Researcher: The target is a bacterial GNAT family N-acetyltransferase: MKIGGIETFEVTAVLSLLAVNGLPTEGLADHSATTLVARHQSAVVGSAALELYGRAALLRSVAVAAAYRGRGLGQQMTNAALALARQKGVTHVYLLTETAVSFFPKFGFEPVAREAVPADVRGSLEFTQLCPASAVAMALQL

The starting minibinder is: SEDVEGLTPEERLERMRLELGDLIENTRFFLEEAKAQGNRRAIRIIVGLYEDYIEKLREDFGDNEELERRHREFMREVERRFLQ

Predicted starting complex, target first:
């Protein structure tokens, strides 16, 4: 499987991947320059996206197609997104999650109070509209 | 739109074929996953995304017989397999 930057024609496939994973689709196309896909024989089977806010980033849309789970692809996608964030000069990565609180600590993410998240990140669609109030904010210093 | 204006007629046709083929194969793949989940909401979302992209292809490539034929064929498959 190969990981690389999303192409425009693949946005629909990523949105479909998010739909089957119960993840928000809104606003993702606006951040395609920092969206990664995993491909198997030209098919999109994984995603991870960054929204950039200066030296902070929001990690969102980490998803793997059901047939490809259990193979470490989610870890590979997350690591590729963090490498991209470093390449872009990001020093702090944030995310919101309800269901993956036990997955992200292996990368060094820790829970944080929402007030500790930078104002620009808190103004994102994820923080203001798309994720429920029960979602846990997490942060990683790169 | 702007992405296709600099292409020759042959390049436009080949690009349309590539985009449509990828769209159909990716749509089928995720409809199968959504069906296996029993996820009717995901099915509706995925069909909507497919149809939105078909409108984009119509805008980019105009009235194209191959586009419309392949779209009709795929929608018959979708109706039979996923919308019952």
């Amino acid at each position: 499987m190969k990981i690389g930057g999303i192409e425009t024609f693949e946005v629909t496939a990523v949105l479909s991947l998010l739909a089957v994973n119960g993840l928000p689709t809104e606003g993702l196309a606006d951040h395609s320059a920092t969206t990664l896909v995993a491909r198997h024989q030209s098919a999109v089977v994984g995603s991870a996206a960054l929204e950039l806010y200066g030296r902070a980033a929001l990690l969102r849309s980490v998803a793997v197609a059901a047939a490809y789970r259990g193979r470490g692809l989610g870890q590979q996608m997350t690591n590729a997104a963090l490498a991209l964030a470093r390449q872009k000069g990001v020093t702090h990565v944030y995310l919101l999650t309800e269901t993956a609180v036990s997955f992200f600590p292996k990368f060094g993410f820790e829970p944080v109070a929402r007030e500790a998240v930078p104002a620009d990140v808190r103004g994102s669609l994820e923080f203001t509209q798309l994720c429920p109030a029960s979602a846990v904010a997490m942060a990683l210093q790169l | 739109s702007e992405d296709v204006e600099g292409l020759t007629p042959e390049e436009r046709l080949e690009r349309m074929r590539l985009e449509l083929g990828d769209l159909i194969e990716n749509t089928r793949f995720f409809l199968e996953e959504a069906k296996a989940q029993g996820n009717r909401r995901a099915i509706r979302i995925i069909v909507g995304l497919y149809e939105d992209y078909i409108e984009k292809l119509r805008e980019d490539f105009g009235d194209n017989e191959e586009l419309e034929r392949r779209h009709r064929e795929f929608m018959r498959e979708v109706e039979r397999r996923f919308l019952q």

Modeller: All structures and binding effects here are computed, not measured, and may be mistaken.

Researcher: What is the net effect on binding of mutating the binder's leucine 49 to histidine?

Modeller: A large predicted loss, so the starting design remains the reference. Leu49, on helix 2, rests against target Leu15, and so does histidine. The pairing probably suffers when a polar ring replaces a hydrophobic side chain.

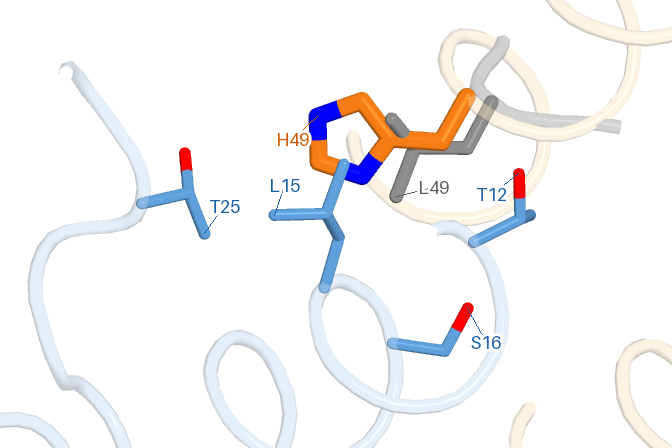
Leucine 49 to histidine, with the old side chain gray, the new one orange, and target Thr12, Leu15, Ser16 and Thr25 blue. Dashes in these pictures mark polar contacts in a single prediction; the text goes by what most predictions agree on, which may be fewer bonds.

Researcher: What is your verdict on isoleucine 46 to serine: a help, a hindrance or neither?

Modeller: A major hindrance, as modelled. This helix 2 position trades packing against target Ser16 for a hydrogen bond to it. Binder Asn26 and Leu49 gain contacts, but Phe30 loses target Val20, and Glu33 loses its packing with target Ala66 and salt bridge to Arg69. The new bond apparently cannot replace isoleucine's nonpolar bulk.

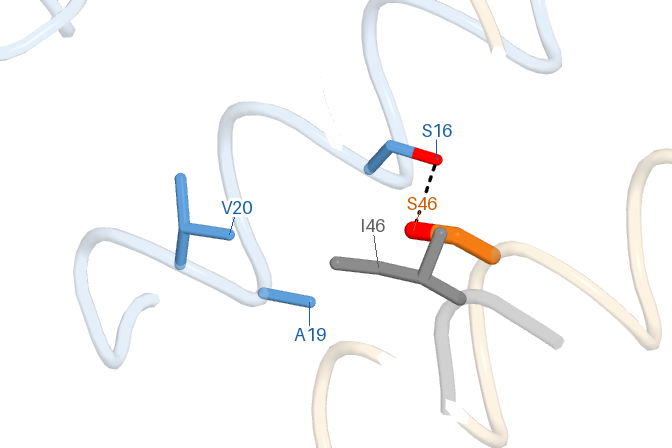
Isoleucine 46 to serine, with target Ser16, Ala19 and Val20.

Researcher: Does phenylalanine 30 to methionine leave binding intact?

Modeller: No, predicted binding is severely impaired. From helix 1, Phe30 covers target Ala13, Ser16, Leu17 and Val20, whereas methionine reaches only Ser16 and Leu17. Neighbouring binder residues pick up contacts, though the salt bridge to target Arg69 goes. A flexible chain seems to fill this patch less well than a broad ring.

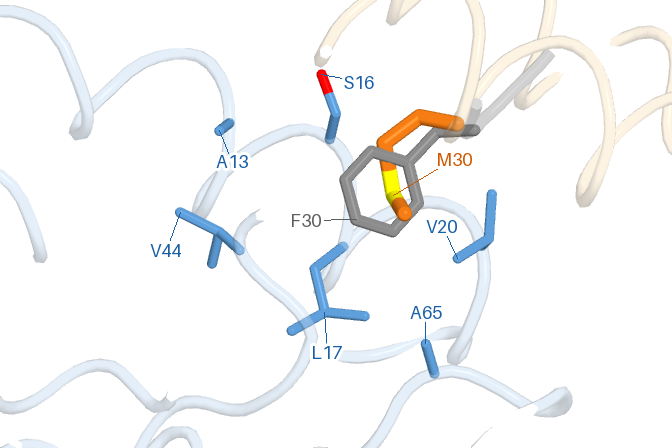
Phenylalanine 30 to methionine, with target Ala13, Ser16, Leu17 and Val20.

Researcher: Does tyrosine 53 to phenylalanine disrupt association with the target?

Modeller: No, computed association is about the same, and the reference stands. Tyr53, on helix 2, only grazes target Phe9 and Thr12. Without the hydroxyl, the ring settles against Phe9, to no clear benefit.

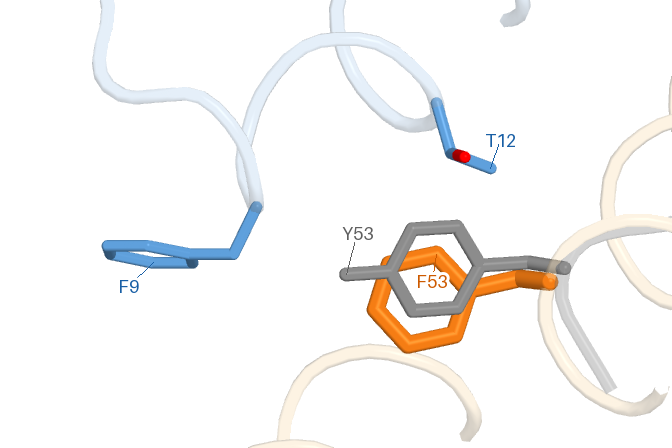
Tyrosine 53 to phenylalanine, with target Phe9 and Thr12.

Researcher: Is isoleucine 46 to leucine tolerated without loss of affinity?

Modeller: No, affinity is predicted to fall, so isoleucine stays. Leucine keeps target Ser16 and adds Val20, but binder Phe30 loses target Ala13 and the Arg69 salt bridge breaks. Both side chains are hydrophobic and equal in size, which suggests that shape matters here too.

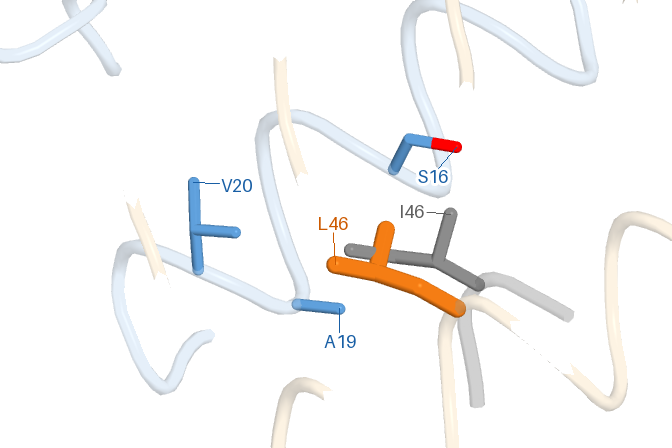
Isoleucine 46 to leucine, with target Ser16, Ala19 and Val20.

Researcher: What is the net effect of phenylalanine 30 to tyrosine?

Modeller: A predicted gain in binding, and this variant becomes the reference. The ring retains target Ser16, Leu17 and Val20, exchanges Ala13 for Ala65, and hydrogen bonds to the Val44 backbone, presumably through its hydroxyl. Binder Asn26 also bonds to that backbone, but it does so in the unfavorable Met30 variant too. The likelier advantage is aromatic packing combined with a polar tip that satisfies a backbone group.

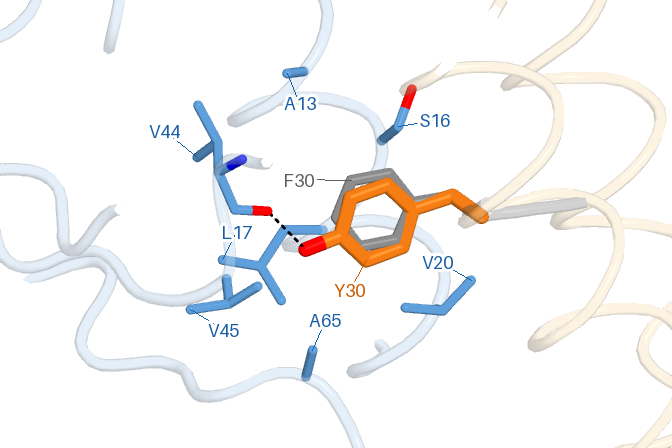
Phenylalanine 30 to tyrosine, with target Ser16, Leu17, Val20, Val44 and Ala65.

Researcher: Is aspartate 22 to leucine a help, a hindrance or neither?

Modeller: Neither, by the predictions, so it is not kept. Both residues lie against target Phe9 from helix 1. Offering that ring a more hydrophobic partner brings no evident reward.

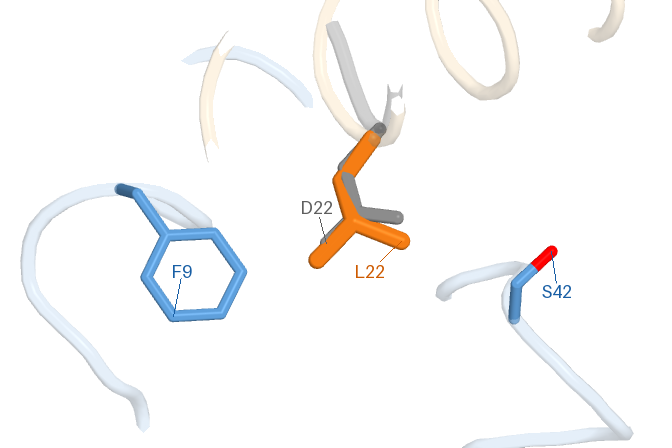
Aspartate 22 to leucine, with target Phe9 and Ser42.

Researcher: With Tyr30 in the binder, does tyrosine 53 to phenylalanine leave binding intact?

Modeller: Yes, predicted binding is essentially untouched, and tyrosine stays. Either ring meets target Phe9, so the hydroxyl appears dispensable.

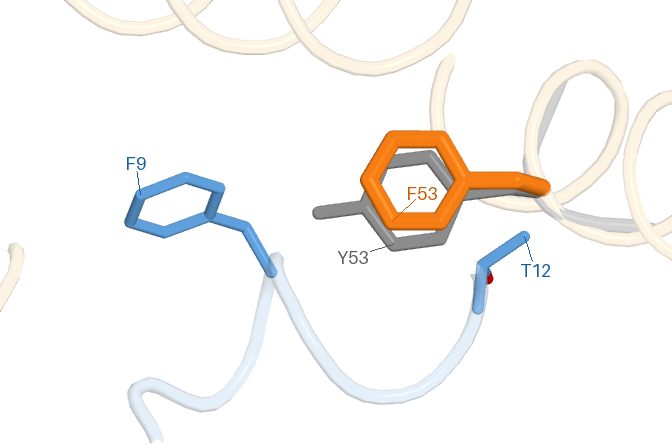
Tyrosine 53 to phenylalanine, with target Phe9 and Thr12.

Researcher: Does glutamate 33 to glycine disrupt association?

Modeller: Yes, modelled association is badly disrupted, and the mutation is dropped. Glu33, on helix 1, lies against target Val20 and Ala66, hydrogen bonds to the Ala66 backbone and pairs with Arg69. Glycine makes no lasting contact. Binder Tyr30 also loses target Ala65, and binder Gln37 its bond to target Val20. Removing the side chain may both leave a gap and loosen the helix.

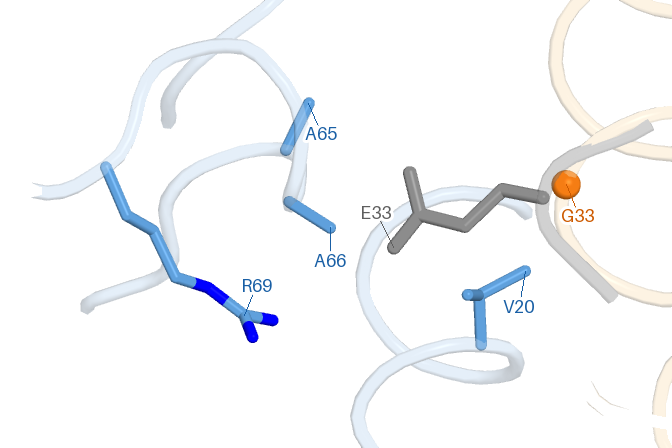
Glutamate 33 to glycine, with target Val20, Ala65, Ala66 and Arg69.

Researcher: Is aspartate 22 to asparagine tolerated without loss of affinity?

Modeller: Yes, and predicted affinity even improves, so Asn22 joins Tyr30 in the reference. It stays against target Phe9 and adds a hydrogen bond to the target's Ser42 backbone. Binder Leu18 now reaches Phe9, and binder Glu25 reaches Ser42. An amide can donate a hydrogen bond, unlike the aspartate or leucine side chain, which plausibly explains the gain.

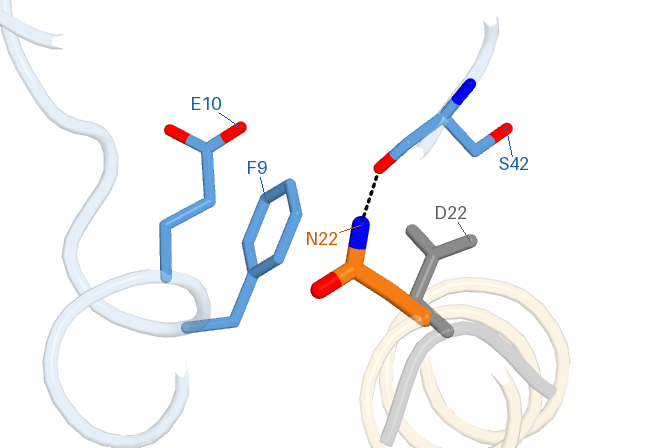
Aspartate 22 to asparagine, with target Phe9, Glu10 and Ser42.

Researcher: What net effect does glutamate 33 to aspartate have?

Modeller: No net effect is predicted, and glutamate stays. The shorter side chain only brushes target Val20 and Ala66, without the backbone bond or the Arg69 salt bridge. The contacts do not explain this tolerance, which suggests that glycine's penalty involves more than those two bonds.

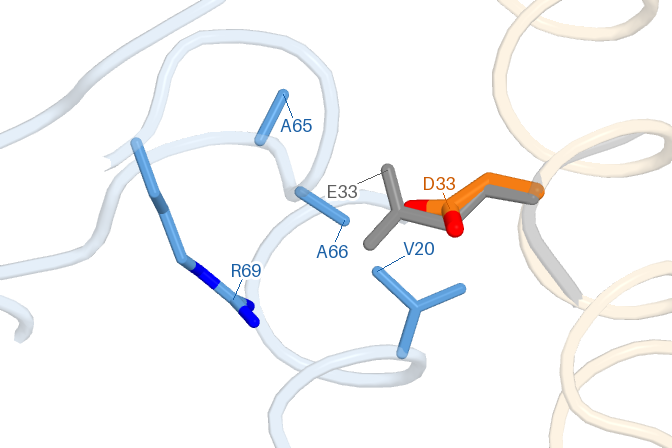
Glutamate 33 to aspartate, with target Val20, Ala65, Ala66 and Arg69.

Researcher: What is your verdict on glutamate 25 to histidine?

Modeller: Neither help nor hindrance to computed binding, so the reference holds. On helix 1, histidine keeps the contact with target Ser42, adds Ala43 and bonds to the Gln41 backbone. Binder Asn22 loses its bond to Ser42, however, so the changes may cancel.

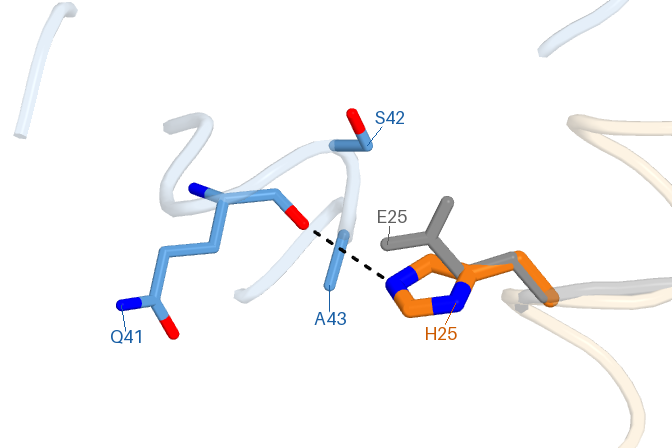
Glutamate 25 to histidine, with target Gln41, Ser42 and Ala43.

Researcher: Now that the binder also carries Asn22, does tyrosine 53 to phenylalanine leave binding intact?

Modeller: Yes, expected binding is much the same, and the mutation is set aside. Both rings contact target Phe9, while binder Phe29 slips off target Val45 at no apparent cost.

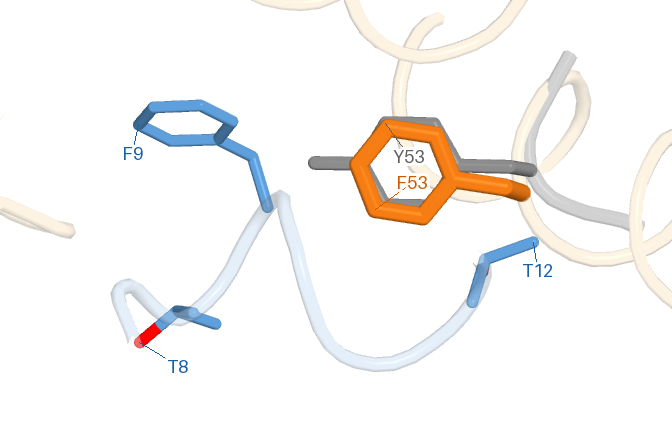
Tyrosine 53 to phenylalanine, with target Thr8, Phe9 and Thr12.

Researcher: Does glutamine 37 to leucine disrupt association?

Modeller: No, predicted association is unaffected, and the reference is unchanged. Gln37, on helix 1, hydrogen bonds to the target's Val20 backbone, while nonpolar leucine only skims that residue. Binder Glu33 loses target Val20 and Arg69 but bonds to the Ala67 backbone, perhaps compensating.

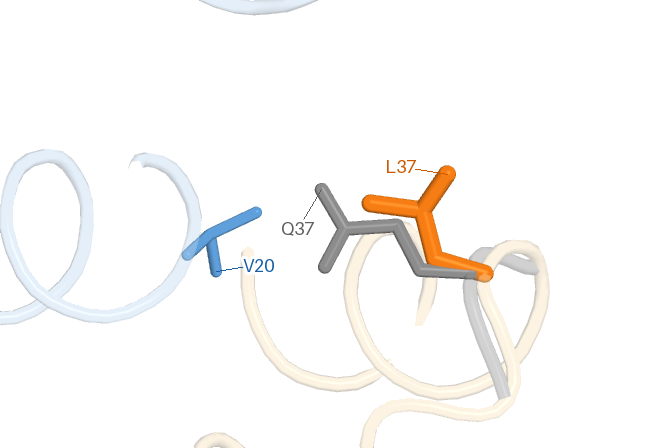
Glutamine 37 to leucine, with target Val20.

Researcher: Is glutamate 25 to leucine tolerated without loss of affinity?

Modeller: Yes, with modelled affinity unchanged, so it is not carried forward. Leucine touches target Ala43 as well as Ser42, and binder Asn26 gains packing against target Val44. As with histidine, extra contact here seems to add little.

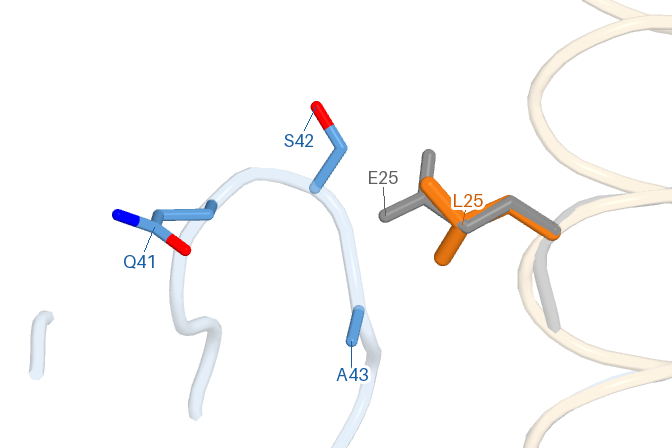
Glutamate 25 to leucine, with target Gln41, Ser42 and Ala43.

Researcher: What is the net effect of mutating the binder's alanine 42 to serine?

Modeller: No net change in predicted binding, so alanine stays. This helix 2 position swaps packing against target Val20 for a hydrogen bond to the Ala19 backbone. Binder Ile45 loses Ala19 and the salt bridge to target Arg69 disappears, possibly offsetting the new bond.

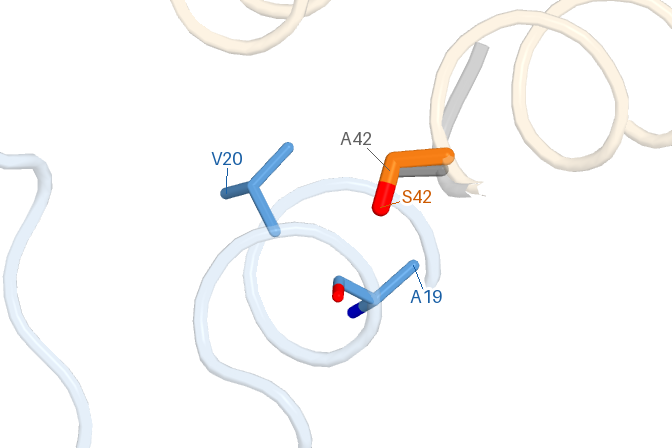
Binder alanine 42 to serine, with target Ala19 and Val20.

Researcher: Would you call glutamine 37 to lysine a help, a hindrance or neither?

Modeller: Neither, really, as predicted, and the reference stands. Lysine gives up the bond to target Val20 and puts a positive charge near target Arg69, which no longer pairs with binder Glu33. These changes look unfavorable, so the contacts do not account for the result.

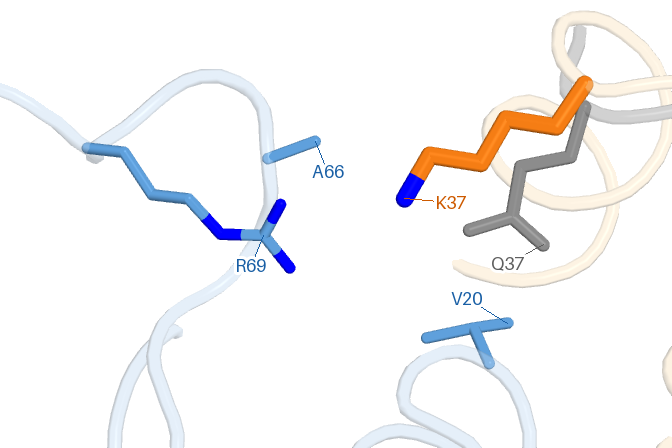
Glutamine 37 to lysine, with target Val20, Ala66 and Arg69.

Researcher: Does asparagine 26 to valine leave binding intact?

Modeller: No, it impairs predicted binding. Asn26, on helix 1, sits against target Ala13 and Ala43 and hydrogen bonds to the backbone at Ser42 and Val44. Valine keeps only Ala13, and binder Leu18, Glu19 and Asn22 all lose target Phe9. The amide probably anchors this stretch of helix in a way that a nonpolar side chain cannot.

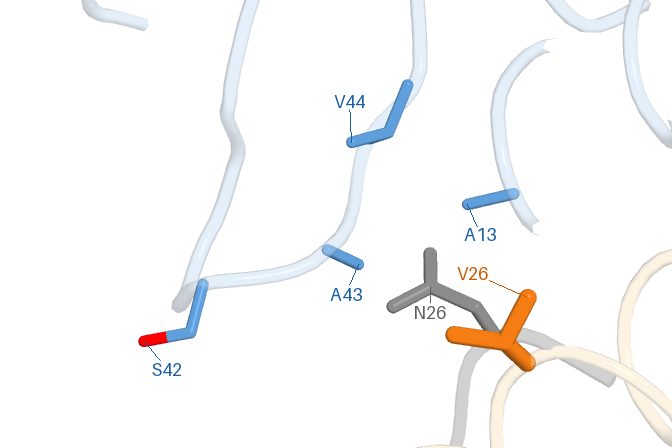
Asparagine 26 to valine, with target Ala13, Ser42, Ala43 and Val44.

Researcher: Which design comes out best overall?

Modeller: The one carrying phenylalanine 30 to tyrosine and aspartate 22 to asparagine. It is predicted to bind far better than the start, with a confidently modelled interface: SEDVEGLTPEERLERMRLELGNLIENTRFYLEEAKAQGNRRAIRIIVGLYEDYIEKLREDFGDNEELERRHREFMREVERRFLQ

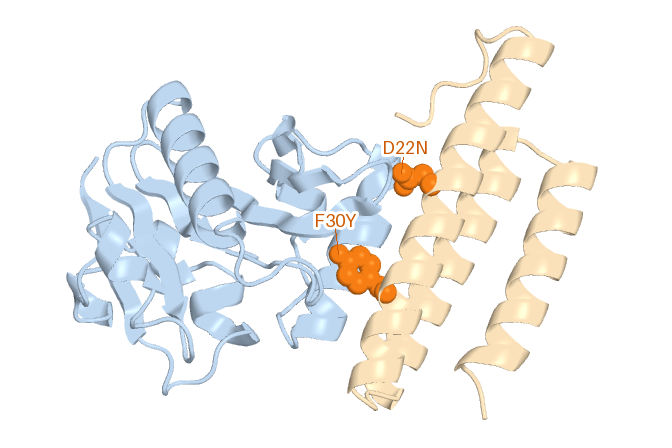
The final complex, with the target pale blue, the binder pale orange, and the mutated side chains Asn22 and Tyr30 as orange spheres.

Researcher: What does this target want from a binder?

Modeller: On helix 1, the predictions favor side chains that hydrogen bond to the target backbone at Ser42 and Val44: asparagine at binder positions 22 and 26, and tyrosine at 30, whose ring also covers target Ser16, Leu17, Val20 and Ala65. On helix 2, they favor hydrophobic packing, with Ile46 against target Ser16 and Leu49 against target Leu15. Binder position 33 accepts glutamate or aspartate, and its salt bridge appears optional. Positions 25, 37, 42 and 53 tolerate the mutations tried, without gain.

The predictions argue most strongly against methionine at 30, glycine at 33, serine at 46 and histidine at 49, and also against valine at 26 and leucine at 46.